# Shaping a nanobody against a plant copper chaperone

The target is a cytochrome c oxidase copper chaperone from Euphyllophyta, possibly a single domain of it.

Target sequence: MSTSQGTSSVTQAASTQESKPKKKICCACPDTKRLRDECIVEHGPEHCGKWIEAHLRCLRSEGFNV

Starting nanobody sequence: QVQLQESGGGLVQAGGSLRLSCAASGSSSIIVIMGWYRQAPGKQRELVAAITERGTTHYANSVKGRFTISRDNAANTVYLQMNSLKPEDTAVYYCNVVLEGPDARLENYWGQGTQVTVSS

Predicted structure:
């Protein structure tokens, strides 16, 4: 019998740790990735901050720590 | 670290053709954009053509219809087929790649440049 309940493992990751992503980052959020990349080839990265940020937000919602 | 190996430049008569190549090596990151820029003496560097991983292309107006960009994703290599060359195309041509790291940061890498000279 164990009171070695391992209580230490229970709570530490729950609230601040995002769920692990199901996909590799190269393949996640394909719609925002396409929009970012198409904007960059047409206008250059300095004019595509909106799409860059939109892709980062999508990645965060998928569990990436970006 | 990424190393870019450019080739295909040189001297050509007006109306001729050249094919530039740029192979990227030493990277485990996905190359999301590959392209070519050029800089003539006394002028600012300008975009010539760029291509996304999925194959969407963009060309400067001055080269549309004459130049074709393509890439081989398995070889991490970008090509620029330059037809109907004009003396105004004379410049140093630079390969550019944009990498996406595991933190989604985009990083640009540049080749050393290859000279293209178009004589009349």
């Amino acid at each position: 019998m164990s009171t070695s309940q391992g209580t230490s493992s229970v709570t530490q990751a729950a609230s601040t740790q995002e769920s692990k992503p199901k996909k590799k980052i190269c393949c996640a959020c394909p719609d925002t990735k396409r929009l970012r990349d198409e904007c960059i080839v047409e206008h250059g990265p300095e004019h595509c901050g909106k799409w860059i940020e939109a892709h980062l937000r999508c990645l965060r919602s998928e569990g990436f720590n970006v | 670290q990424v190393q870019l190996q450019e080739s295909g430049g040189g001297l050509v008569q007006a109306g001729g053709s050249l094919r530039l190549s740029c192979a990227a090596s030493g990277s485990s990151s996905i190359i999301v954009i590959m392209g070519w820029y050029r800089q003539a003496p006394g002028k600012q560097r300008e975009l010539v053509a760029a291509i996304t991983e999925r194959g969407t292309t963009h060309y400067a107006n001055s080269v549309k219809g004459r130049f074709t960009i393509s890439r081989d994703n398995a070889a991490n290599t970008v090509y620029l087929q330059m037809n109907s060359l004009k003396p105004e195309d004379t410049a140093v041509y630079y390969c550019n790649v944009v990498l996406e790291g595991p933190d989604a940061r985009l990083e640009n890498y540049w080749g050393q440049g290859t000279q293209v000279t178009v004589s009349s």

The site is mostly helical. One target helix presents the charged Lys33, Arg36, Asp37, Glu38 and Glu42 around a hydrophobic pair, Ile40 and Val41, and a nearby loop contributes Cys26. All three of the nanobody's binding loops, CDR1, CDR2 and CDR3, reach this surface.

Every structure and outcome here is computed from a model, so the effects are plausible but have not been measured. Each variant is built on and compared with the reference, meaning the best design so far. Mutations are always in the binder, and numbering runs sequentially along each chain instead of following an antibody scheme.

## The loops facing the charged helix

Q: In CDR2, Thr52 rests against the target's Asp37 and Val41. What does Thr52→Arg do?

A: It is predicted to diminish binding. The arginine forms a salt bridge with Asp37 but leaves Val41, and the binder's Thr56 loses its hold on target Glu38. The new charge pair probably cannot repay the disruption of fitting a long side chain here.

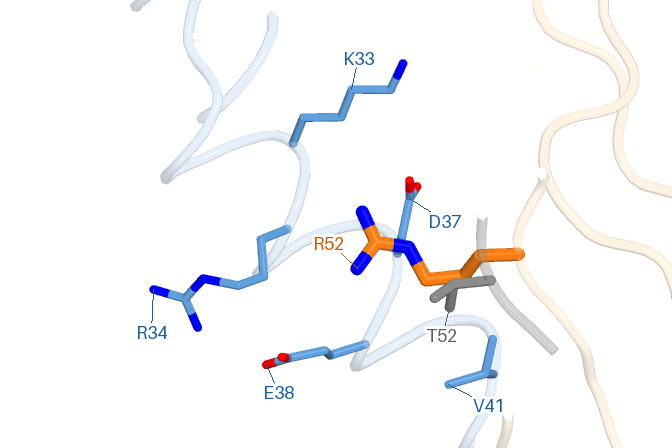
Thr52→Arg near target Asp37, Glu38 and Val41, with the old side chain gray, the new one orange and target residues blue. The close-ups each come from a single predicted structure, whose polar contacts are dashed; the discussion ignores those that don't recur across predictions.

Q: Binder Ile30 touches target Cys26, Glu53 pairs with target Lys33, Thr56 hydrogen-bonds to target Glu38, and Glu100 pairs with target Arg36. What follows from combining Ile30→Val, Glu53→Arg, Thr56→Pro and Glu100→Leu?

A: This variant is predicted to diminish binding sharply. The model cannot place it reliably, so its contacts are unknown. Removing the acidic halves of both salt bridges is a plausible cause, though no mutation is isolated.

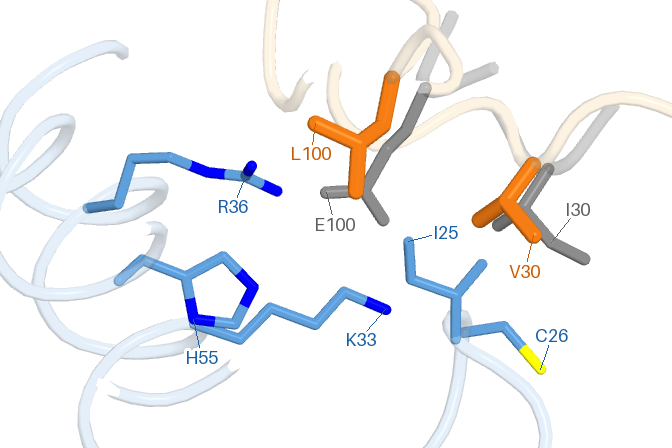
Glu100→Leu and Ile30→Val laid onto the reference's pose, near target Cys26, Lys33 and Arg36.

Q: In CDR1, Ile33 lies across the target's Asp37, Ile40 and Val41, sharing Asp37 and Val41 with binder Thr52. How does Ile33→Arg with Thr52→Arg fare?

A: The pair is predicted to diminish binding. Binder Arg33 contacts Ile40 and Val41 and hydrogen-bonds to their backbone, while Arg52 touches Val41. Neither engages Asp37, Thr56 leaves target Glu38, and target Lys33 switches from binder Glu53 to Glu100. The long side chains seem to unsettle their neighbors.

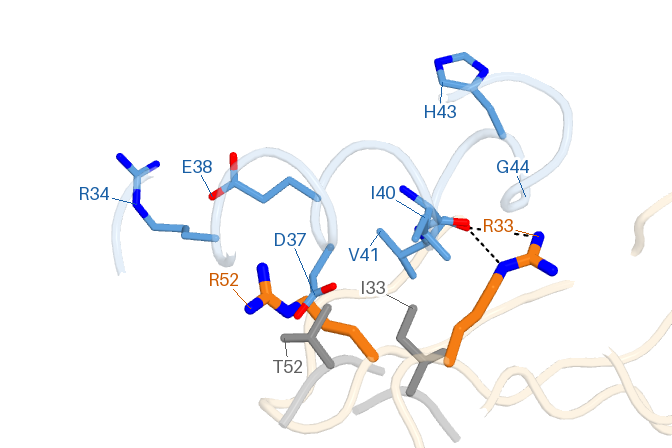
Ile33→Arg and Thr52→Arg beside target Asp37, Glu38, Ile40 and Val41.

Q: Neither Ser29 in CDR1 nor Asn108 in CDR3 has a lasting contact with the target. What comes of Ser29→Asp with Asn108→Gln?

A: Together they are predicted to boost binding, and this variant becomes the reference. Gln108 reaches target Pro45 and binder Leu106 gains target Ile52, although Thr56 loses its hydrogen bond. Asp29 still has no steady partner. Glutamine's extra reach may help, but the two mutations are not tested separately.

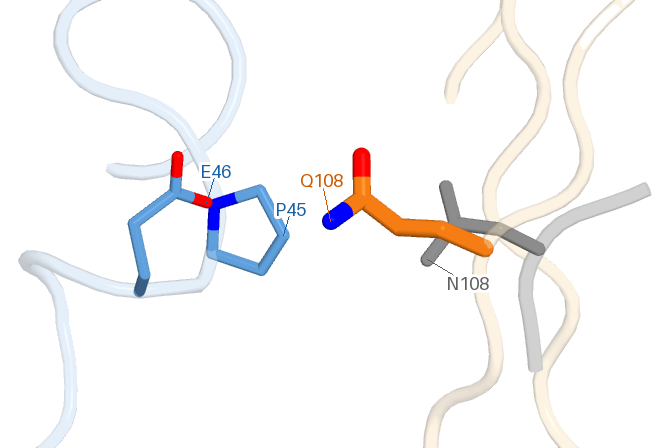
Asn108→Gln beside target Pro45 and Glu46.

## Around the target's Ile40 and Val41

Q: Binder Ile33 still covers target Asp37, Ile40 and Val41. What is the effect of Ile33→Tyr?

A: Tyrosine is predicted to diminish binding greatly. It keeps Ile40 and Val41 and loses Asp37, a change that hardly explains so large a drop. The ring is probably too bulky for this close approach to the helix.

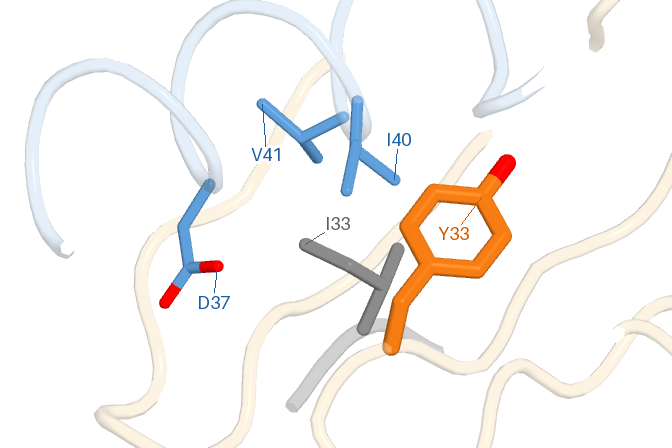
Ile33→Tyr facing target Asp37, Ile40 and Val41.

Q: The methyl group of Ala50, in CDR2, meets the target's Val41. How does Ala50→Ile compare?

A: The mutation is predicted to diminish binding. Ile50 still meets Val41 and binder Thr56 regains its hydrogen bond, but binder Ile33, His58 and Leu106 lose target Asp37, Glu42 and Ile52, respectively. The added bulk may prop the surfaces apart.

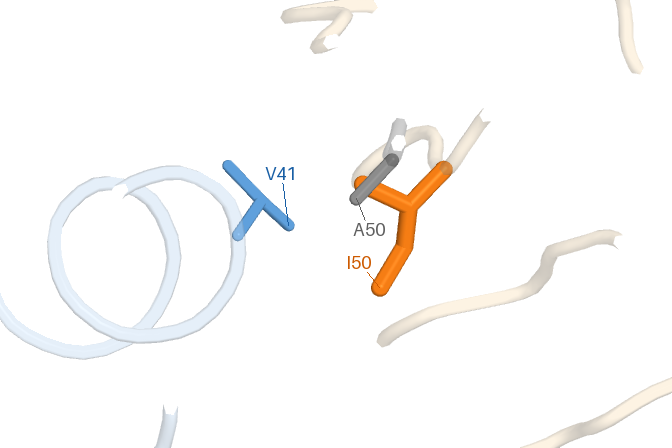
Ala50→Ile next to target Val41.

Q: Val32 in CDR1 only grazes the target's Lys33, Arg36 and Asp37. What happens with Val32→Pro?

A: Predicted binding is about the same, so the reference stands. Pro32 settles against Lys33, and binder Asp29 gains a salt bridge to target Lys24 and contact with target Cys26. Meanwhile, Gln108 leaves target Pro45, so gains and losses may cancel.

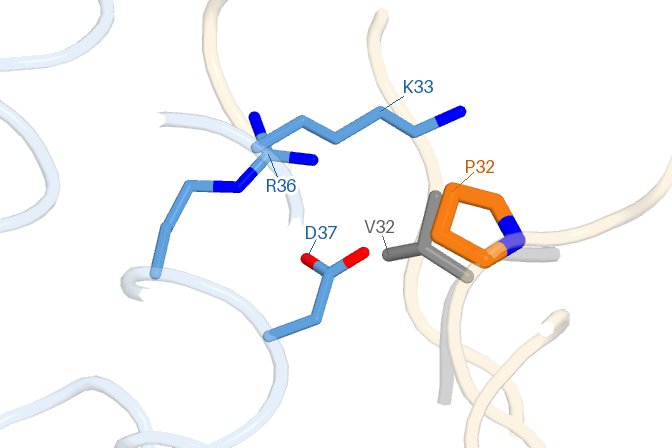
Val32→Pro near target Lys33, Arg36 and Asp37.

Q: In this reference, binder Thr56 just brushes target Glu38 and Val41. Does Thr56→Val matter?

A: It leaves predicted binding essentially unchanged and is not kept. Valine has a similar shape and makes the same faint contacts, suggesting that threonine's hydroxyl contributes little here.

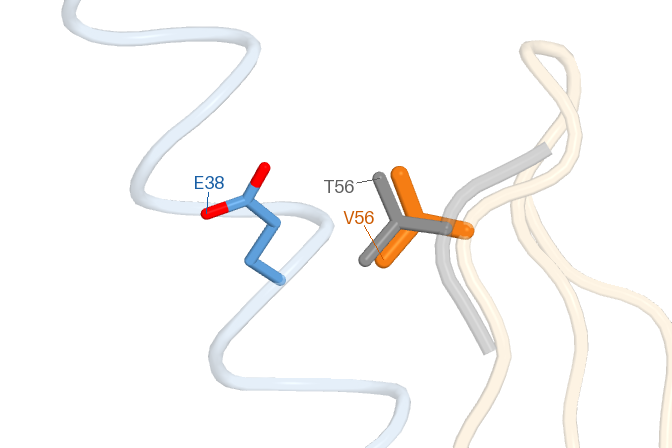
Thr56→Val beside target Glu38.

Q: Several binder residues touch the target lightly: Ile30 at Cys26, Val32 at Lys33, Arg36 and Asp37, Ile51 at Val41, and Val98 at Ile40. What do Ile30→Phe, Val32→Gln, Ile51→Met and Val98→Met do together?

A: They are predicted to diminish binding severely. Phe30 has no stable contact, and the other three engage no more closely than before. Binder Leu106 and Gln108 lose target Ile52 and Pro45. The longer side chains may disturb the loops, but the blame cannot be assigned to any one.

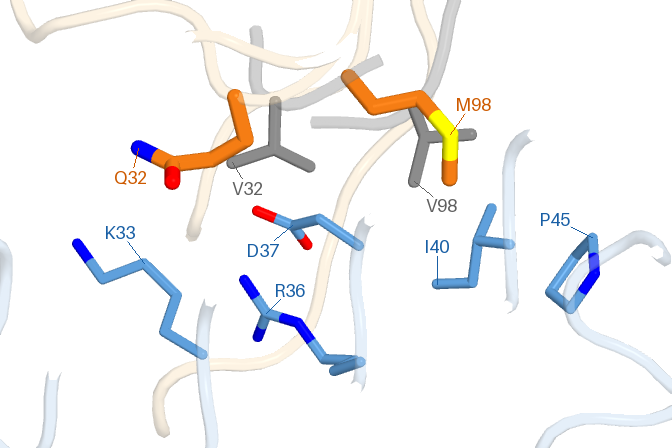
Val32→Gln and Val98→Met near target Lys33, Arg36, Asp37 and Ile40.

Q: Ile33→Val removes one carbon from the binder side chain spanning target Asp37, Ile40 and Val41. What is the result?

A: This mutation is predicted to boost binding and is carried into a new reference. Val33 keeps Ile40 and Val41, and binder Gln108 gains a hydrogen bond to target Glu46. Valine gives up Asp37 just as tyrosine does, so size is the likelier difference between them: a compact side chain may let the nanobody seat better.

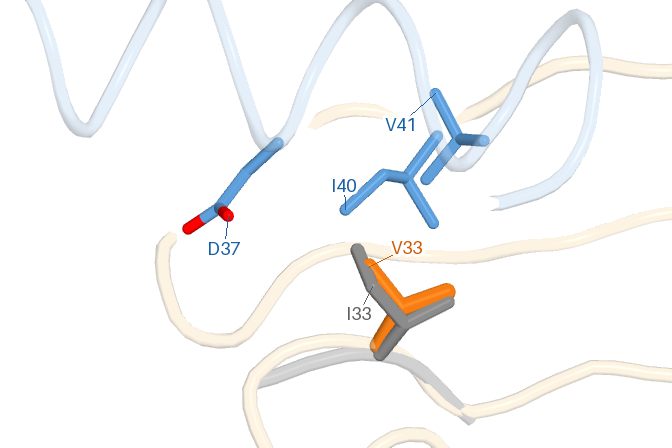
Ile33→Val facing target Asp37, Ile40 and Val41.

## CDR3 and the flanks of the site

Q: In CDR3, Asp103 skims the target's Ile25, Leu56 and Val66, while Leu106 lies against its Arg36 and Ile52. How does Asp103→Trp with Leu106→Gln fare?

A: The combination is predicted to diminish binding. Trp103 meets target Asn65, and Gln106 keeps Ile52 but loses Arg36. A polar amide may suit that partly hydrophobic surface less well than leucine, though the tryptophan could also be responsible.

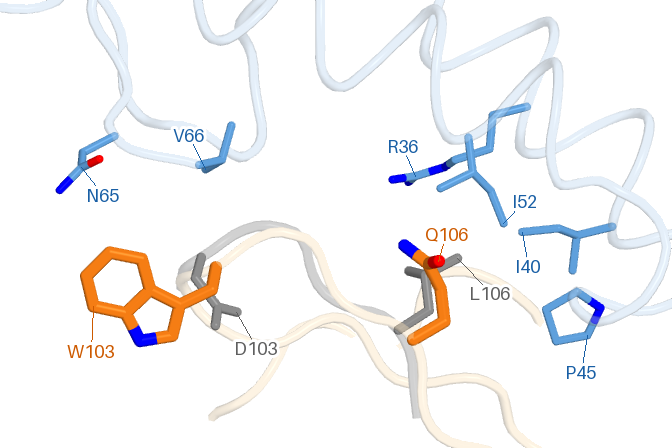
Leu106→Gln and Asp103→Trp with target Arg36, Ile52, Asn65 and Val66.

Q: His58 in CDR2 contacts target Val41 and Glu42, and Leu106 contacts target Arg36 and Ile52. What about His58→Asn with Leu106→Trp?

A: Here the mutations are predicted to diminish binding steeply. Asn58 keeps Val41 and hydrogen-bonds to its backbone, while Trp106 moves to target Pro45 and Glu46. The nanobody shifts, taking its Ala50 off Val41 and bringing its Glu53 near the like-charged target Asp37. The large indole may force this move, although the change at 58 could contribute.

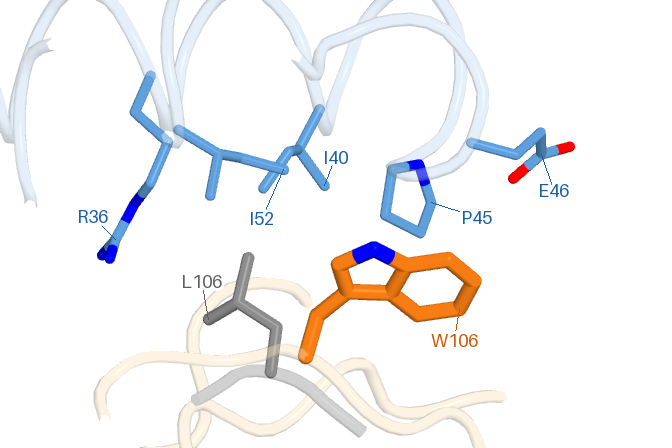
Leu106→Trp among target Arg36, Pro45, Glu46 and Ile52.

Q: Binder Val32 remains at the fringe of target Lys33, Arg36 and Asp37. What does Val32→Pro do now that its neighbor is Val33?

A: Again, binding is predicted to hold steady, and the reference stays. Pro32 meets Lys33, and binder Asp29, Val33 and Val98 pick up target Cys26, Asp37 and Ile40, respectively. The loss of Gln108's hydrogen bond to target Glu46 may offset these gains.

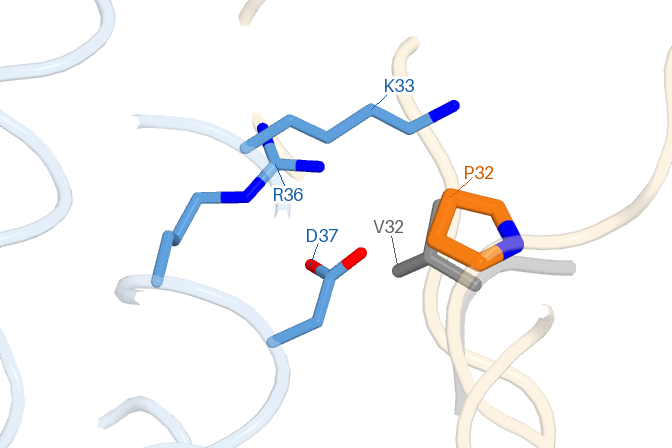
Val32→Pro alongside target Lys33, Arg36 and Asp37.

Q: Binder Ile30, Val32 and Asp103 make glancing contacts, including target Cys26, Arg36 and Val66, respectively, and Ala104 skirts target Ile25, Arg36, Leu56, Leu59 and Val66. What follows from Ile30→Ser, Val32→Phe, Asp103→Glu and Ala104→Lys?

A: The set is predicted to diminish binding strongly. Phe32 presses on Arg36 and Lys104 on Val66, while Ser30 and Glu103 find no lasting partner. Binder Glu100 loses its salt bridge to Arg36. The new ring or positive charge may disrupt that pair, but their effects cannot be separated.

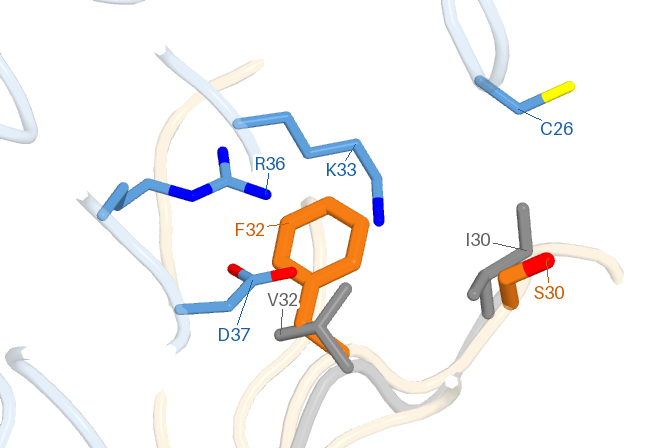
Val32→Phe and Ile30→Ser near target Cys26, Lys33, Arg36 and Asp37.

Q: Binder Thr52 sits on target Asp37 and Val41, Val98 on target Pro45, and Leu106 on target Arg36 and Ile52, while Pro102 grazes target Ile25. How do Thr52→Gln, Val98→Ile, Pro102→Tyr and Leu106→Tyr perform together?

A: They are predicted to diminish binding by a wide margin. No dependable bound arrangement emerges, so contacts cannot explain the result. Every mutation adds bulk, which makes crowding a reasonable guess, and losing proline may also loosen CDR3.

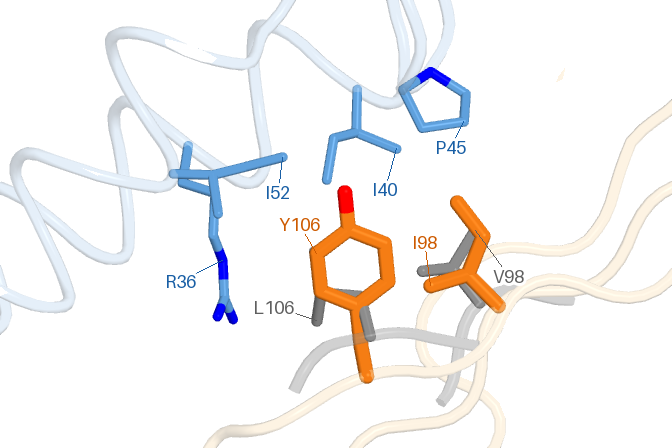
Leu106→Tyr and Val98→Ile with target Arg36, Ile40, Pro45 and Ile52.

## The charged edges of the helix

Q: Arg54 in CDR2 has no steady partner and Thr56 brushes target Glu38 and Val41, while binder Val32 and Asp103 keep their faint contacts. What is the effect of Val32→Pro, Arg54→Leu, Thr56→His and Asp103→Tyr?

A: This variant is predicted to boost binding and becomes the reference. Leu54 lies against target Arg34. His56 contacts Glu38 and Val41, and both it and binder His58 hydrogen-bond to target Glu42. Pro32 and Tyr103 touch only lightly. Elsewhere, binder Asp29 and Val33 gain target Cys26 and Asp37, while Gln108 loses its contacts.

The CDR2 mutations offer the likeliest explanation, since they add contacts and remove a positive charge near Arg34, but neither is tested alone.

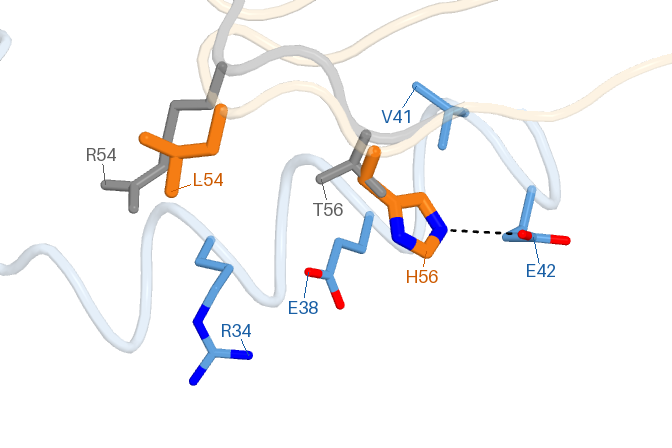
Thr56→His and Arg54→Leu beside target Arg34, Glu38, Val41 and Glu42.

Q: Glu100 in CDR3 lies along the target's Arg36 and forms a salt bridge with it. What does Glu100→Ile do?

A: The swap is predicted to diminish binding and is not kept. Ile100 still touches Arg36 but cannot pair with its charge, and binder Leu106 moves from target Arg36 and Ile52 to Pro45. The salt bridge probably helps both directly and by positioning CDR3.

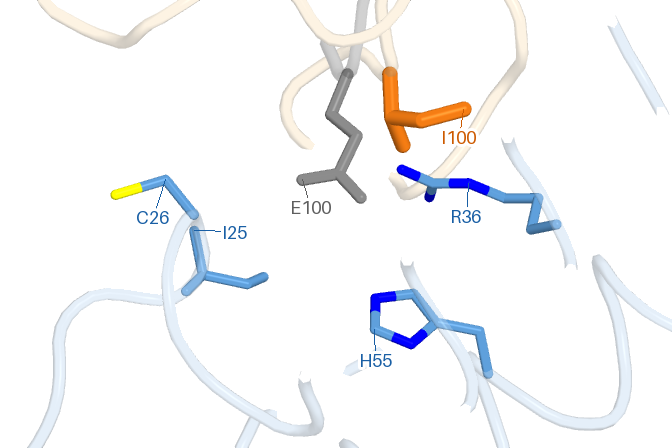
Glu100→Ile near target Ile25, Cys26, Arg36 and His55.

## The whole interface

The best design overall carries Ser29→Asp, Val32→Pro, Ile33→Val, Arg54→Leu, Thr56→His, Asp103→Tyr and Asn108→Gln. Together these are predicted to boost binding greatly over the start, and the interface is modelled with confidence.

Final nanobody sequence: QVQLQESGGGLVQAGGSLRLSCAASGSSDIIPVMGWYRQAPGKQRELVAAITELGHTHYANSVKGRFTISRDNAANTVYLQMNSLKPEDTAVYYCNVVLEGPYARLEQYWGQGTQVTVSS

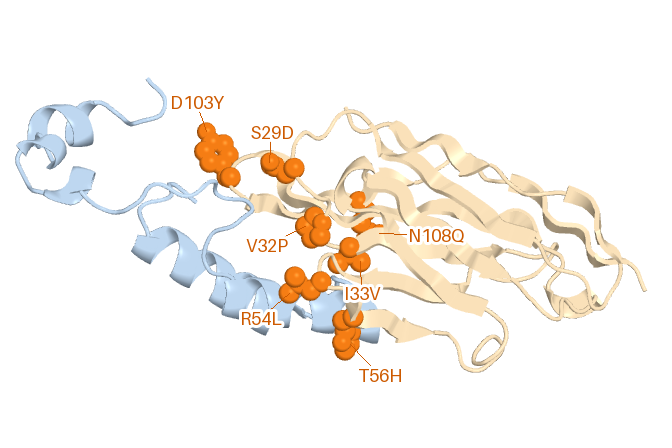
The whole final complex, with the target pale blue, the binder pale orange and side chains that differ from the start as orange spheres.

At the center, the predictions favor compact side chains over the target's Ile40 and Val41: valine at binder position 33, alanine at 50 and threonine at 52. Around them they favor complementary charges, most clearly binder Glu100 against target Arg36, with weaker evidence for Glu53 against target Lys33. Leucine at 106 appears well suited to target Arg36 and Ile52, although it is only ever replaced alongside other mutations. In CDR2, the favored combination puts leucine at 54 against target Arg34 and hydrogen-bonding histidines at 56 and 58 against target Glu42.

The predictions argue against enlarging binder positions 33, 50 or 52, removing the acid at 100, and probably placing a large aromatic ring at 106. New contacts at the rim appear worthwhile when the close fit on the target's Val41 and the salt bridge to its Arg36 are preserved.